Scientist: The target is a GNAT family acetyltransferase from Victivallales, with this sequence: MNSNSVEYRELSVISPEMTEEMTELYRQAGWLAPEESGAFIPRAMAGSTVALGVFDGSRLIGMGRAVSDGVSDAYIQDIAVSPDYRKRGIGGEIVRHIVAALRARGIDWIGLVGEPGTEHFYEELGFTRKPGYTLWKL

The starting binder is this nanobody: QVQLQESGGGLVQAGGSLRLSCAASGNINSDMVMGWYRQAPGKEREFVAGIYVTLTFYADSVKGRFTISRDNAKNTVYLQMNSLKPEDTAVYYCAAWSFSSNYDYWGQGTQVTVSS

The predicted pose of the binder on its target:
Amino acid sequence: MNSNSVEYRELSVISPEMTEEMTELYRQAGWLAPEESGAFIPRAMAGSTVALGVFDGSRLIGMGRAVSDGVSDAYIQDIAVSPDYRKRGIGGEIVRHIVAALRARGIDWIGLVGEPGTEHFYEELGFTRKPGYTLWKL
Amino acid sequence: QVQLQESGGGLVQAGGSLRLSCAASGNINSDMVMGWYRQAPGKEREFVAGIYVTLTFYADSVKGRFTISRDNAKNTVYLQMNSLKPEDTAVYYCAAWSFSSNYDYWGQGTQVTVSS
């Protein structure tokens, strides 16, 4: 299969079934422990300037989102693809769809914090690494 | 290296419809982001609608009234504008952007005037 066999959709309302699917994507990415709830997900997606889902038939197999004030800067986050669908270019297409939506709205400063080892992936998508910056979590 | 030409503008009464076309020529591919923007007198240019592959996105002010579509065989993007309001009066610009060139292409614009 290739990335053209799946459907990319902008999301607004997250159903209970989709919440369960997204929770599993978060767990597979290591962002939620097995016992942790995904109940925050519908509100996180609704609060995002862009929320994107990737579907194989009715099954959600990828997602991503961007947060912004809608007029200045945007940050892309929570890019995830089901392990069975990786290495088919789907992750890159998620990012391209999000960038397209942001740029169409006039947002041209678009940033992200990449997971370790993803430098080449984002460079091929046109991002420039900014050395000397670090992520700080409370 | 990419040229965009809009057509289909004109004068229409409130409540009416128009269909704008944007014909693209040059090195066009299906991975380009295409869109429509508009600028009313004395206002800044604003986003109207965009399409990337099959994903469409719209400004809140036109949702439910406008539909963007693409005909890849004709290298043409359309904006179907229904339930037009005087507030939709503007010069409408077709625009394109390519990830490979990272460059914005713009048409010359087409006037849409909606009379009350």

How does it sit on the target?

Colleague: All the structures and outcomes here are computed, not measured, so real binding may differ. Numbering runs sequentially along each chain, with no antibody scheme.

The nanobody lies along a target helix. Its Val33, Tyr37, Phe47 and Phe57 cover a patch formed by target Ala100, Ala101 and Ala104. In CDR2, Tyr52 hydrogen bonds to target Glu93, while Leu55 reaches the neighbouring strands. In CDR3, Trp97 and Phe99 rest against the helix, and Asn102 and Asp104 make polar contacts with target Arg103. This design is our initial reference, and any mutant that improves on the reference replaces it.

Scientist: What does F99L do to the nanobody?

Colleague: Predicted binding is greatly reduced. Binder Phe99 lies against target Arg96 and Val99, and the leucine mutant cannot be placed reliably. The ring may help seat this version of CDR3, but there are no new contacts to confirm that.

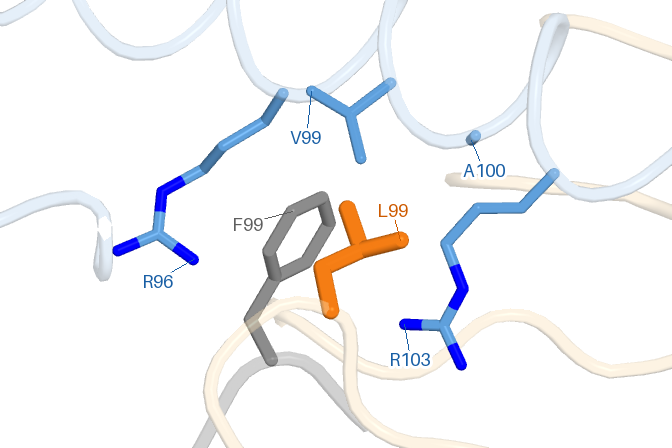
F99L near target Arg96, Val99, Ala100 and Arg103, with the old side chain gray, the new one orange and target residues blue. Only one of the repeated predictions is pictured each time, with dashes for its possible hydrogen bonds; the text follows the consensus of the predictions, so the two can differ.

Scientist: And Y52R+F57L+Y58H?

Colleague: That sharply reduces predicted binding and leaves the pose uncertain. The binder gives up Tyr52, which bonds to target Glu93, and the Phe57 ring over the alanine patch, while Tyr58 has no stable contact to lose. Removing interface rings is a plausible cause, though the mutations cannot be separated.

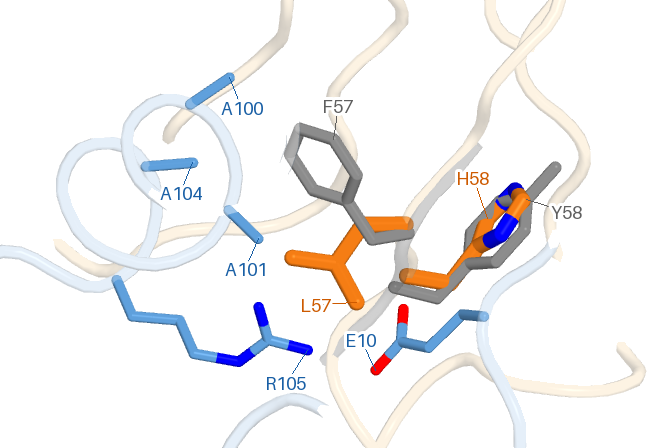
F57L and Y58H, overlaid on the reference pose, near target Glu10, Ala100, Ala101, Ala104 and Arg105.

Scientist: What about Y58F+F99L?

Colleague: Again predicted binding is greatly reduced, with no dependable pose. Y58F removes a hydroxyl that has no regular partner on the target, and it fails to make up for F99L.

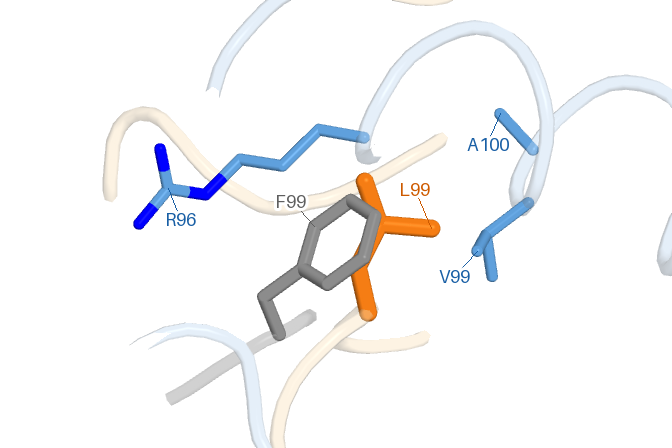
F99L beside target Arg96, Val99 and Ala100.

Scientist: How does V33I+L55Y+N102I fare?

Colleague: Predicted binding is reduced. The mutant enlarges binder Val33, which touches target Ala100, and Leu55, which touches the strands, and it removes the amide that bonds to target Arg103. Its placement is unclear, so no single mutation can be blamed.

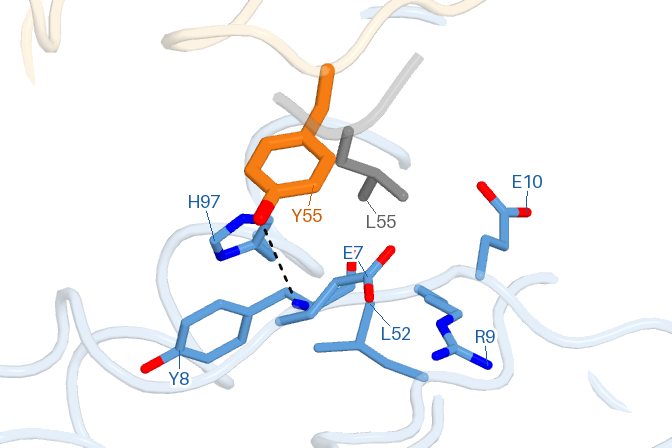
L55Y among target Glu7, Tyr8, Arg9, Glu10, Leu52 and His97.

Scientist: And F99W+N102D?

Colleague: This pair reduces predicted binding. In principle a larger ring could cover target Arg96 and Val99, and an aspartate could attract target Arg103, but no trustworthy pose emerges to support either idea.

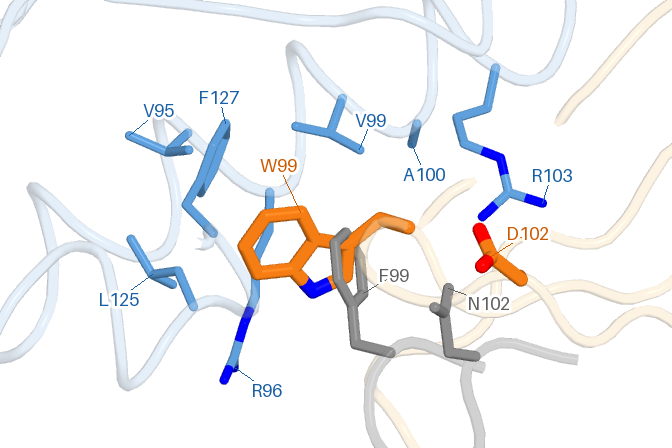
F99W and N102D, overlaid on the reference pose, with target residues including Arg96, Val99, Arg103 and Leu125.

Scientist: What happens with L55Y+F57W+F99V?

Colleague: Predicted binding is reduced here too. The binder's contacts with the strands, the alanine patch and target Val99 are all altered together, and without a settled pose the cause stays open.

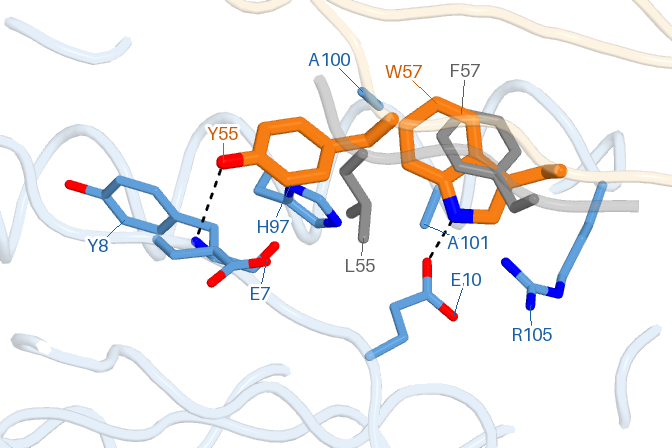
F57W and L55Y with target residues including Tyr8, Glu10, His97, Ala101 and Arg105.

Scientist: What does L55F do?

Colleague: It greatly improves predicted binding and becomes the reference. Like the leucine, binder Phe55 touches target Arg9, Glu10, Leu52 and His97, and it also reaches Tyr8. A broad, flat ring probably fills the space between strands and helix better. Binder Tyr58 also gains a backbone hydrogen bond to target Arg105.

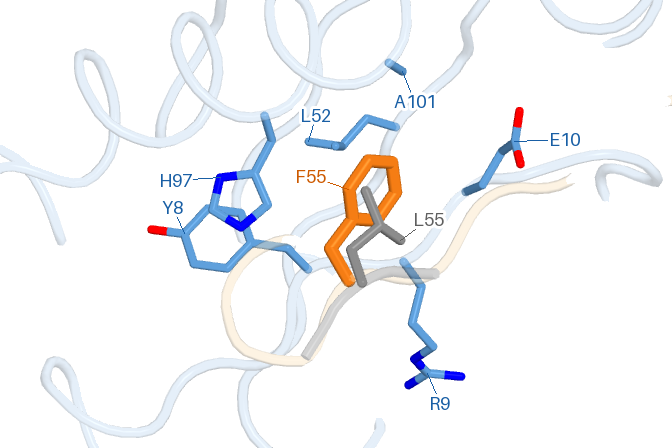
L55F among target Tyr8, Arg9, Glu10, Leu52, His97 and Ala101.

Scientist: On that background, what about D31Y+Y52F?

Colleague: Predicted binding is reduced. Binder Phe52 still lies against target Arg96, His97 and Ala100, but lacks the hydroxyl that bonds to Glu93. Binder Tyr31 only grazes that glutamate, where Asp31 has no lasting contact. The lost bond may be responsible, though it is not tested alone.

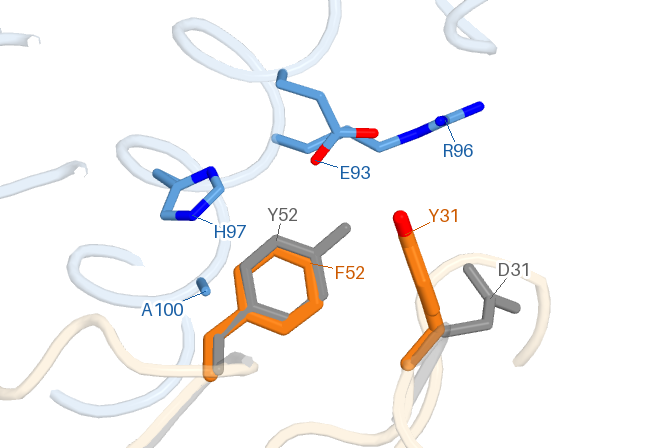
Y52F and D31Y near target Glu93, Arg96, His97 and Ala100.

Scientist: And F55R+F99W?

Colleague: There is a large reduction in predicted binding. Binder Arg55 forms a salt bridge with target Glu10 but abandons the ring's other contacts, while Trp99 reaches target Leu125 and leaves Ala100. The nanobody shifts, and its Tyr37 and Tyr52 lose their hydrogen bonds. The new charge pair seems poor compensation for all that.

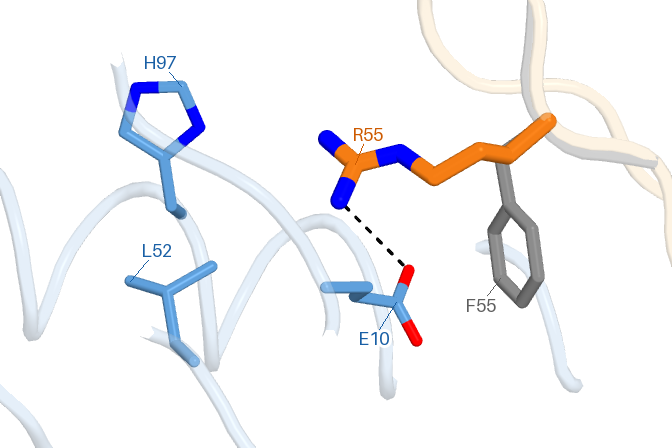
F55R near target Glu10, Leu52 and His97, with the reference binder overlaid on the new pose.

Scientist: What about Y52R alone?

Colleague: Predicted binding is strongly reduced. Binder Arg52 replaces the tyrosine's hydrogen bond to target Glu93 with a salt bridge and also bonds to His97, but it brings positive charge close to target Arg96. The pose moves, and binder Phe99 loses target Ala100. Repulsion, or the loss of a rigid ring, may outweigh the new bonds.

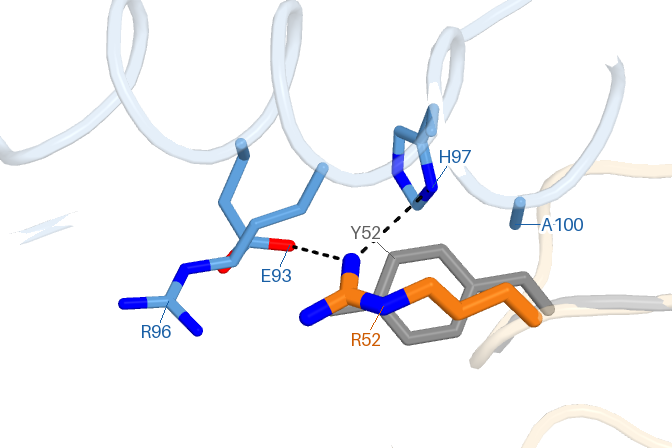
Y52R beside target Glu93, Arg96, His97 and Ala100.

Scientist: How does V53R+F99L+N102D do?

Colleague: Predicted binding is improved, and all three mutations enter the reference. Binder Val53 has no stable contact, whereas Arg53 pairs with target Glu93, despite nearby Arg96. Binder Leu99 keeps the phenylalanine's packing and adds a backbone hydrogen bond to target Arg103. Position 102 has no consistent partner in either design. Elsewhere, binder Trp97 gains target Ala104, while binder Tyr52 loses its hydrogen bond and Phe57 leaves target Ala100.

F99L is harmful in the starting design, so its effect appears to depend on the surrounding sequence. None of the three can take the credit alone.

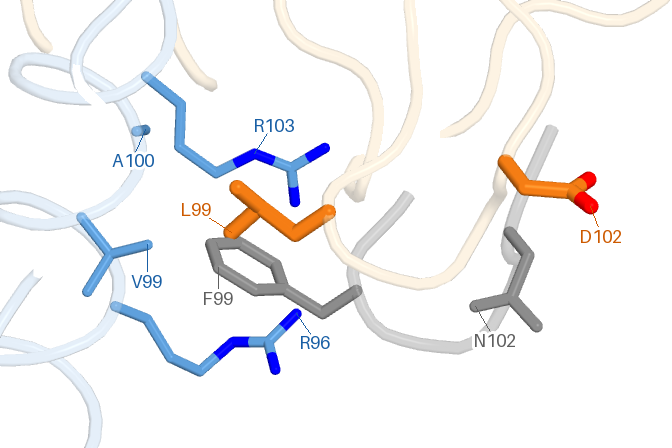
F99L and N102D near target Arg96, Val99, Ala100 and Arg103.

Scientist: And F55T?

Colleague: It reduces predicted binding. Binder Thr55 hydrogen bonds to target His97 and the backbone of Tyr8, but loses the ring's contacts with Arg9, Glu10 and Leu52. Covering this surface seems worth more than adding polar bonds, which must compete with water.

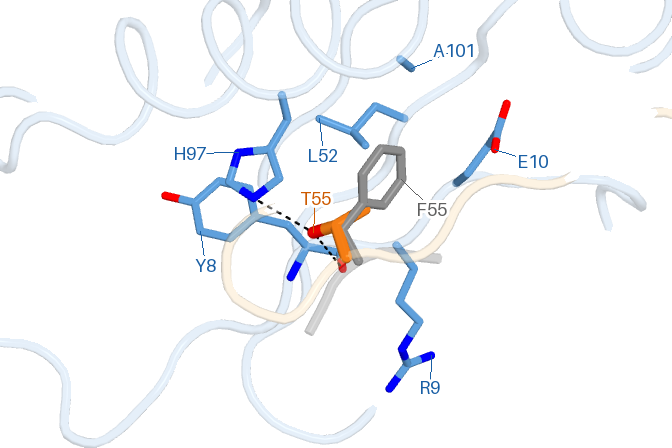
F55T among target Tyr8, Arg9, Glu10, Leu52, His97 and Ala101.

Scientist: What comes of W97L+S101G?

Colleague: Predicted binding is improved, making this the reference. Binder Trp97 rests on target Arg103 and Ala104, which Leu97 only brushes, and position 101 skims Arg103 either way. The gains lie elsewhere: target Arg103 forms a backbone hydrogen bond with binder Ser98 and regains its salt bridge with binder Asp104, while binder Val33 reaches target Ala104. Less bulk and more flexibility may let CDR3 settle better, though either mutation could be responsible.

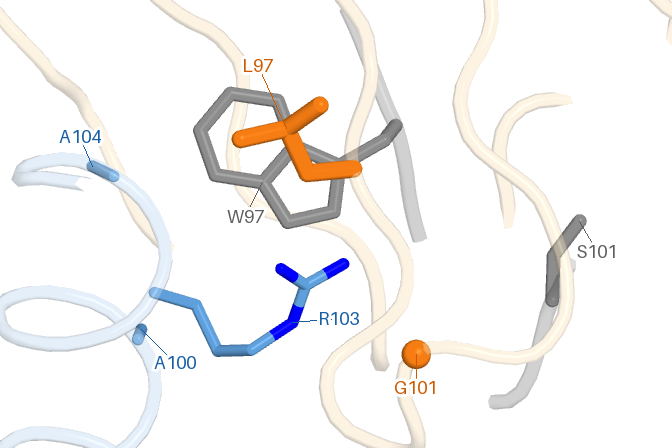
W97L and S101G near target Ala100, Arg103 and Ala104.

Scientist: And V33G+L97A+D104E?

Colleague: Predicted binding is greatly reduced, and no convincing pose remains. The binder loses the valine that covers target Ala100 and Ala104, shrinks position 97 further and lengthens the acid paired with target Arg103. Any of these could contribute.

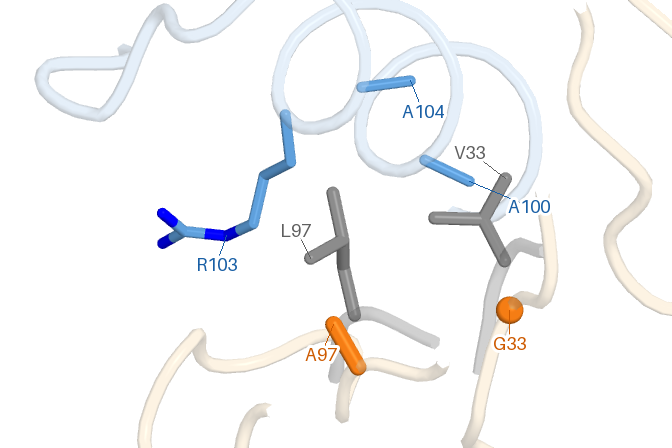
V33G and L97A near target Ala100, Arg103 and Ala104.

Scientist: What does T56K do?

Colleague: It leaves predicted binding essentially unchanged, so the reference stays. Threonine and lysine both make only glancing contact with target Glu10, and the added charge forms no salt bridge.

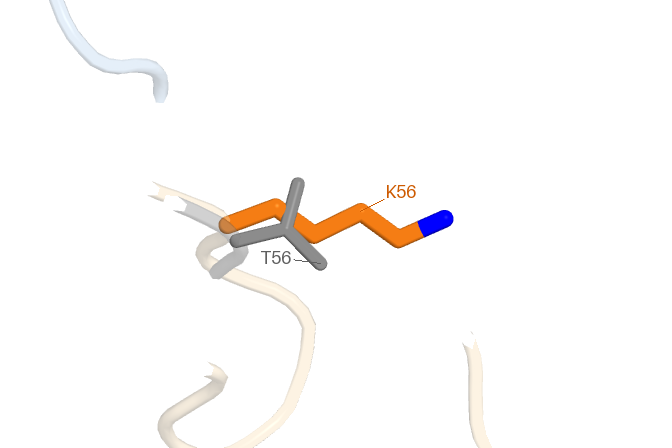
T56K, with no target residue near enough to be drawn.

Scientist: How about V33W?

Colleague: Predicted binding is sharply reduced. Binder Trp33 keeps the valine's contacts with target Ala100 and Ala104 and adds Arg103, so the contacts alone do not explain it. Such a large ring may be hard to accommodate this close to the helix.

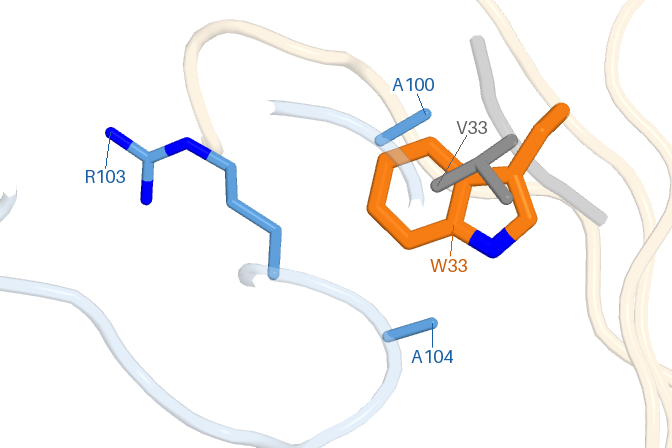
V33W beside target Ala100, Arg103 and Ala104.

Scientist: And R53E?

Colleague: Predicted binding is about the same, and the reference keeps Arg53. The glutamate just grazes target His97, losing both the salt bridge to target Glu93 and the like-charge approach to Arg96. These effects may cancel, or the position may simply contribute little.

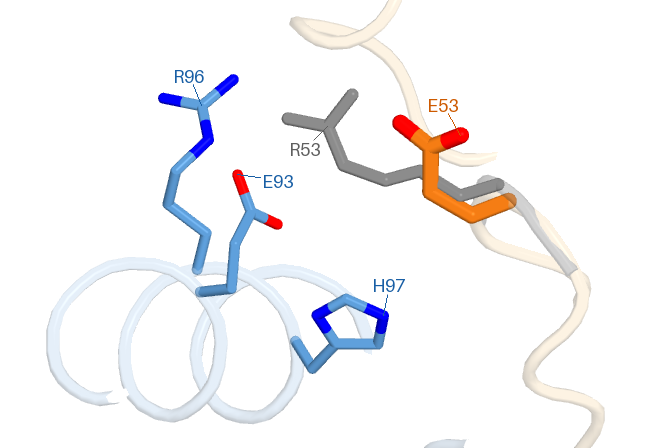
R53E near target Glu93, Arg96 and His97.

Scientist: What about F57N?

Colleague: That greatly reduces predicted binding. Binder Phe57 covers target Ala101 and Ala104, whereas Asn57 makes only faint contact with Glu10, Ala101 and Arg105. Binder Val33 also loses target Ala104. A small polar amide is probably a poor cover for these methyl groups.

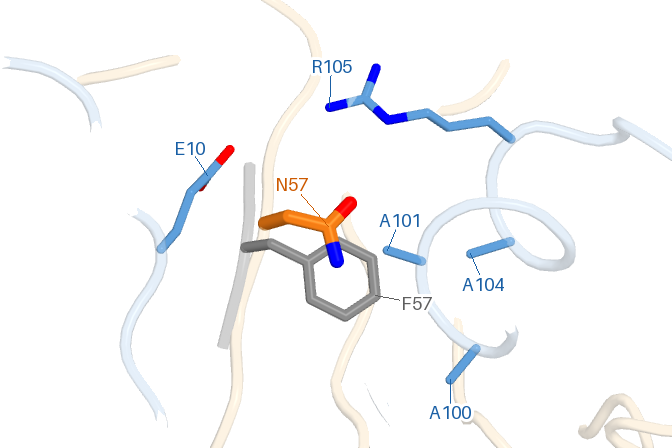
F57N near target Glu10, Ala100, Ala101, Ala104 and Arg105.

Scientist: Which design comes out best overall?

Colleague: The one carrying V53R+L55F+W97L+F99L+S101G+N102D. Its predicted binding is greatly improved over the start, and its interface is modelled with confidence. Its sequence is: QVQLQESGGGLVQAGGSLRLSCAASGNINSDMVMGWYRQAPGKEREFVAGIYRTFTFYADSVKGRFTISRDNAKNTVYLQMNSLKPEDTAVYYCAALSLSGDYDYWGQGTQVTVSS

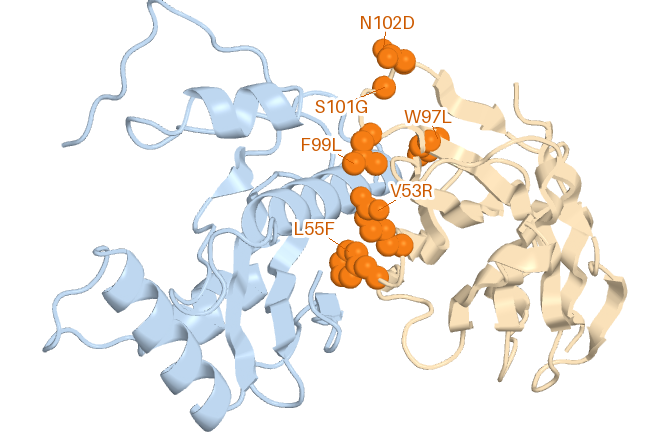
The whole final complex, with the target pale blue, the binder pale orange and side chains that differ from the start as orange spheres.

Scientist: So what does this target want from a binder?

Colleague: The predictions favor nonpolar cover for the helix's alanine patch, with polar bonds around it. On the binder, that means a compact valine at 33 and a phenylalanine at 57, supported by framework Phe47 and by Tyr37 bonding to the backbone of target Ala104. Phenylalanine at binder position 55, between the strands and target His97, gives the only gain traced to a single mutation. Tyrosine is preferred at binder position 52, lying against target Arg96, His97 and Ala100.

In CDR3, the favored loop holds target Arg103 through binder Ser98 and Asp104, with Leu99 against the helix. Its leucines at 97 and 99 appear in improved designs only alongside other mutations, so they may not transfer alone. Binder positions 53 and 56 tolerate the charge changes tried.

The predictions argue against tryptophan at 33, arginine at 52, and small polar residues at 55 or 57. On this surface, a new hydrogen bond or salt bridge is not expected to repay the loss of a well-seated CDR2 ring.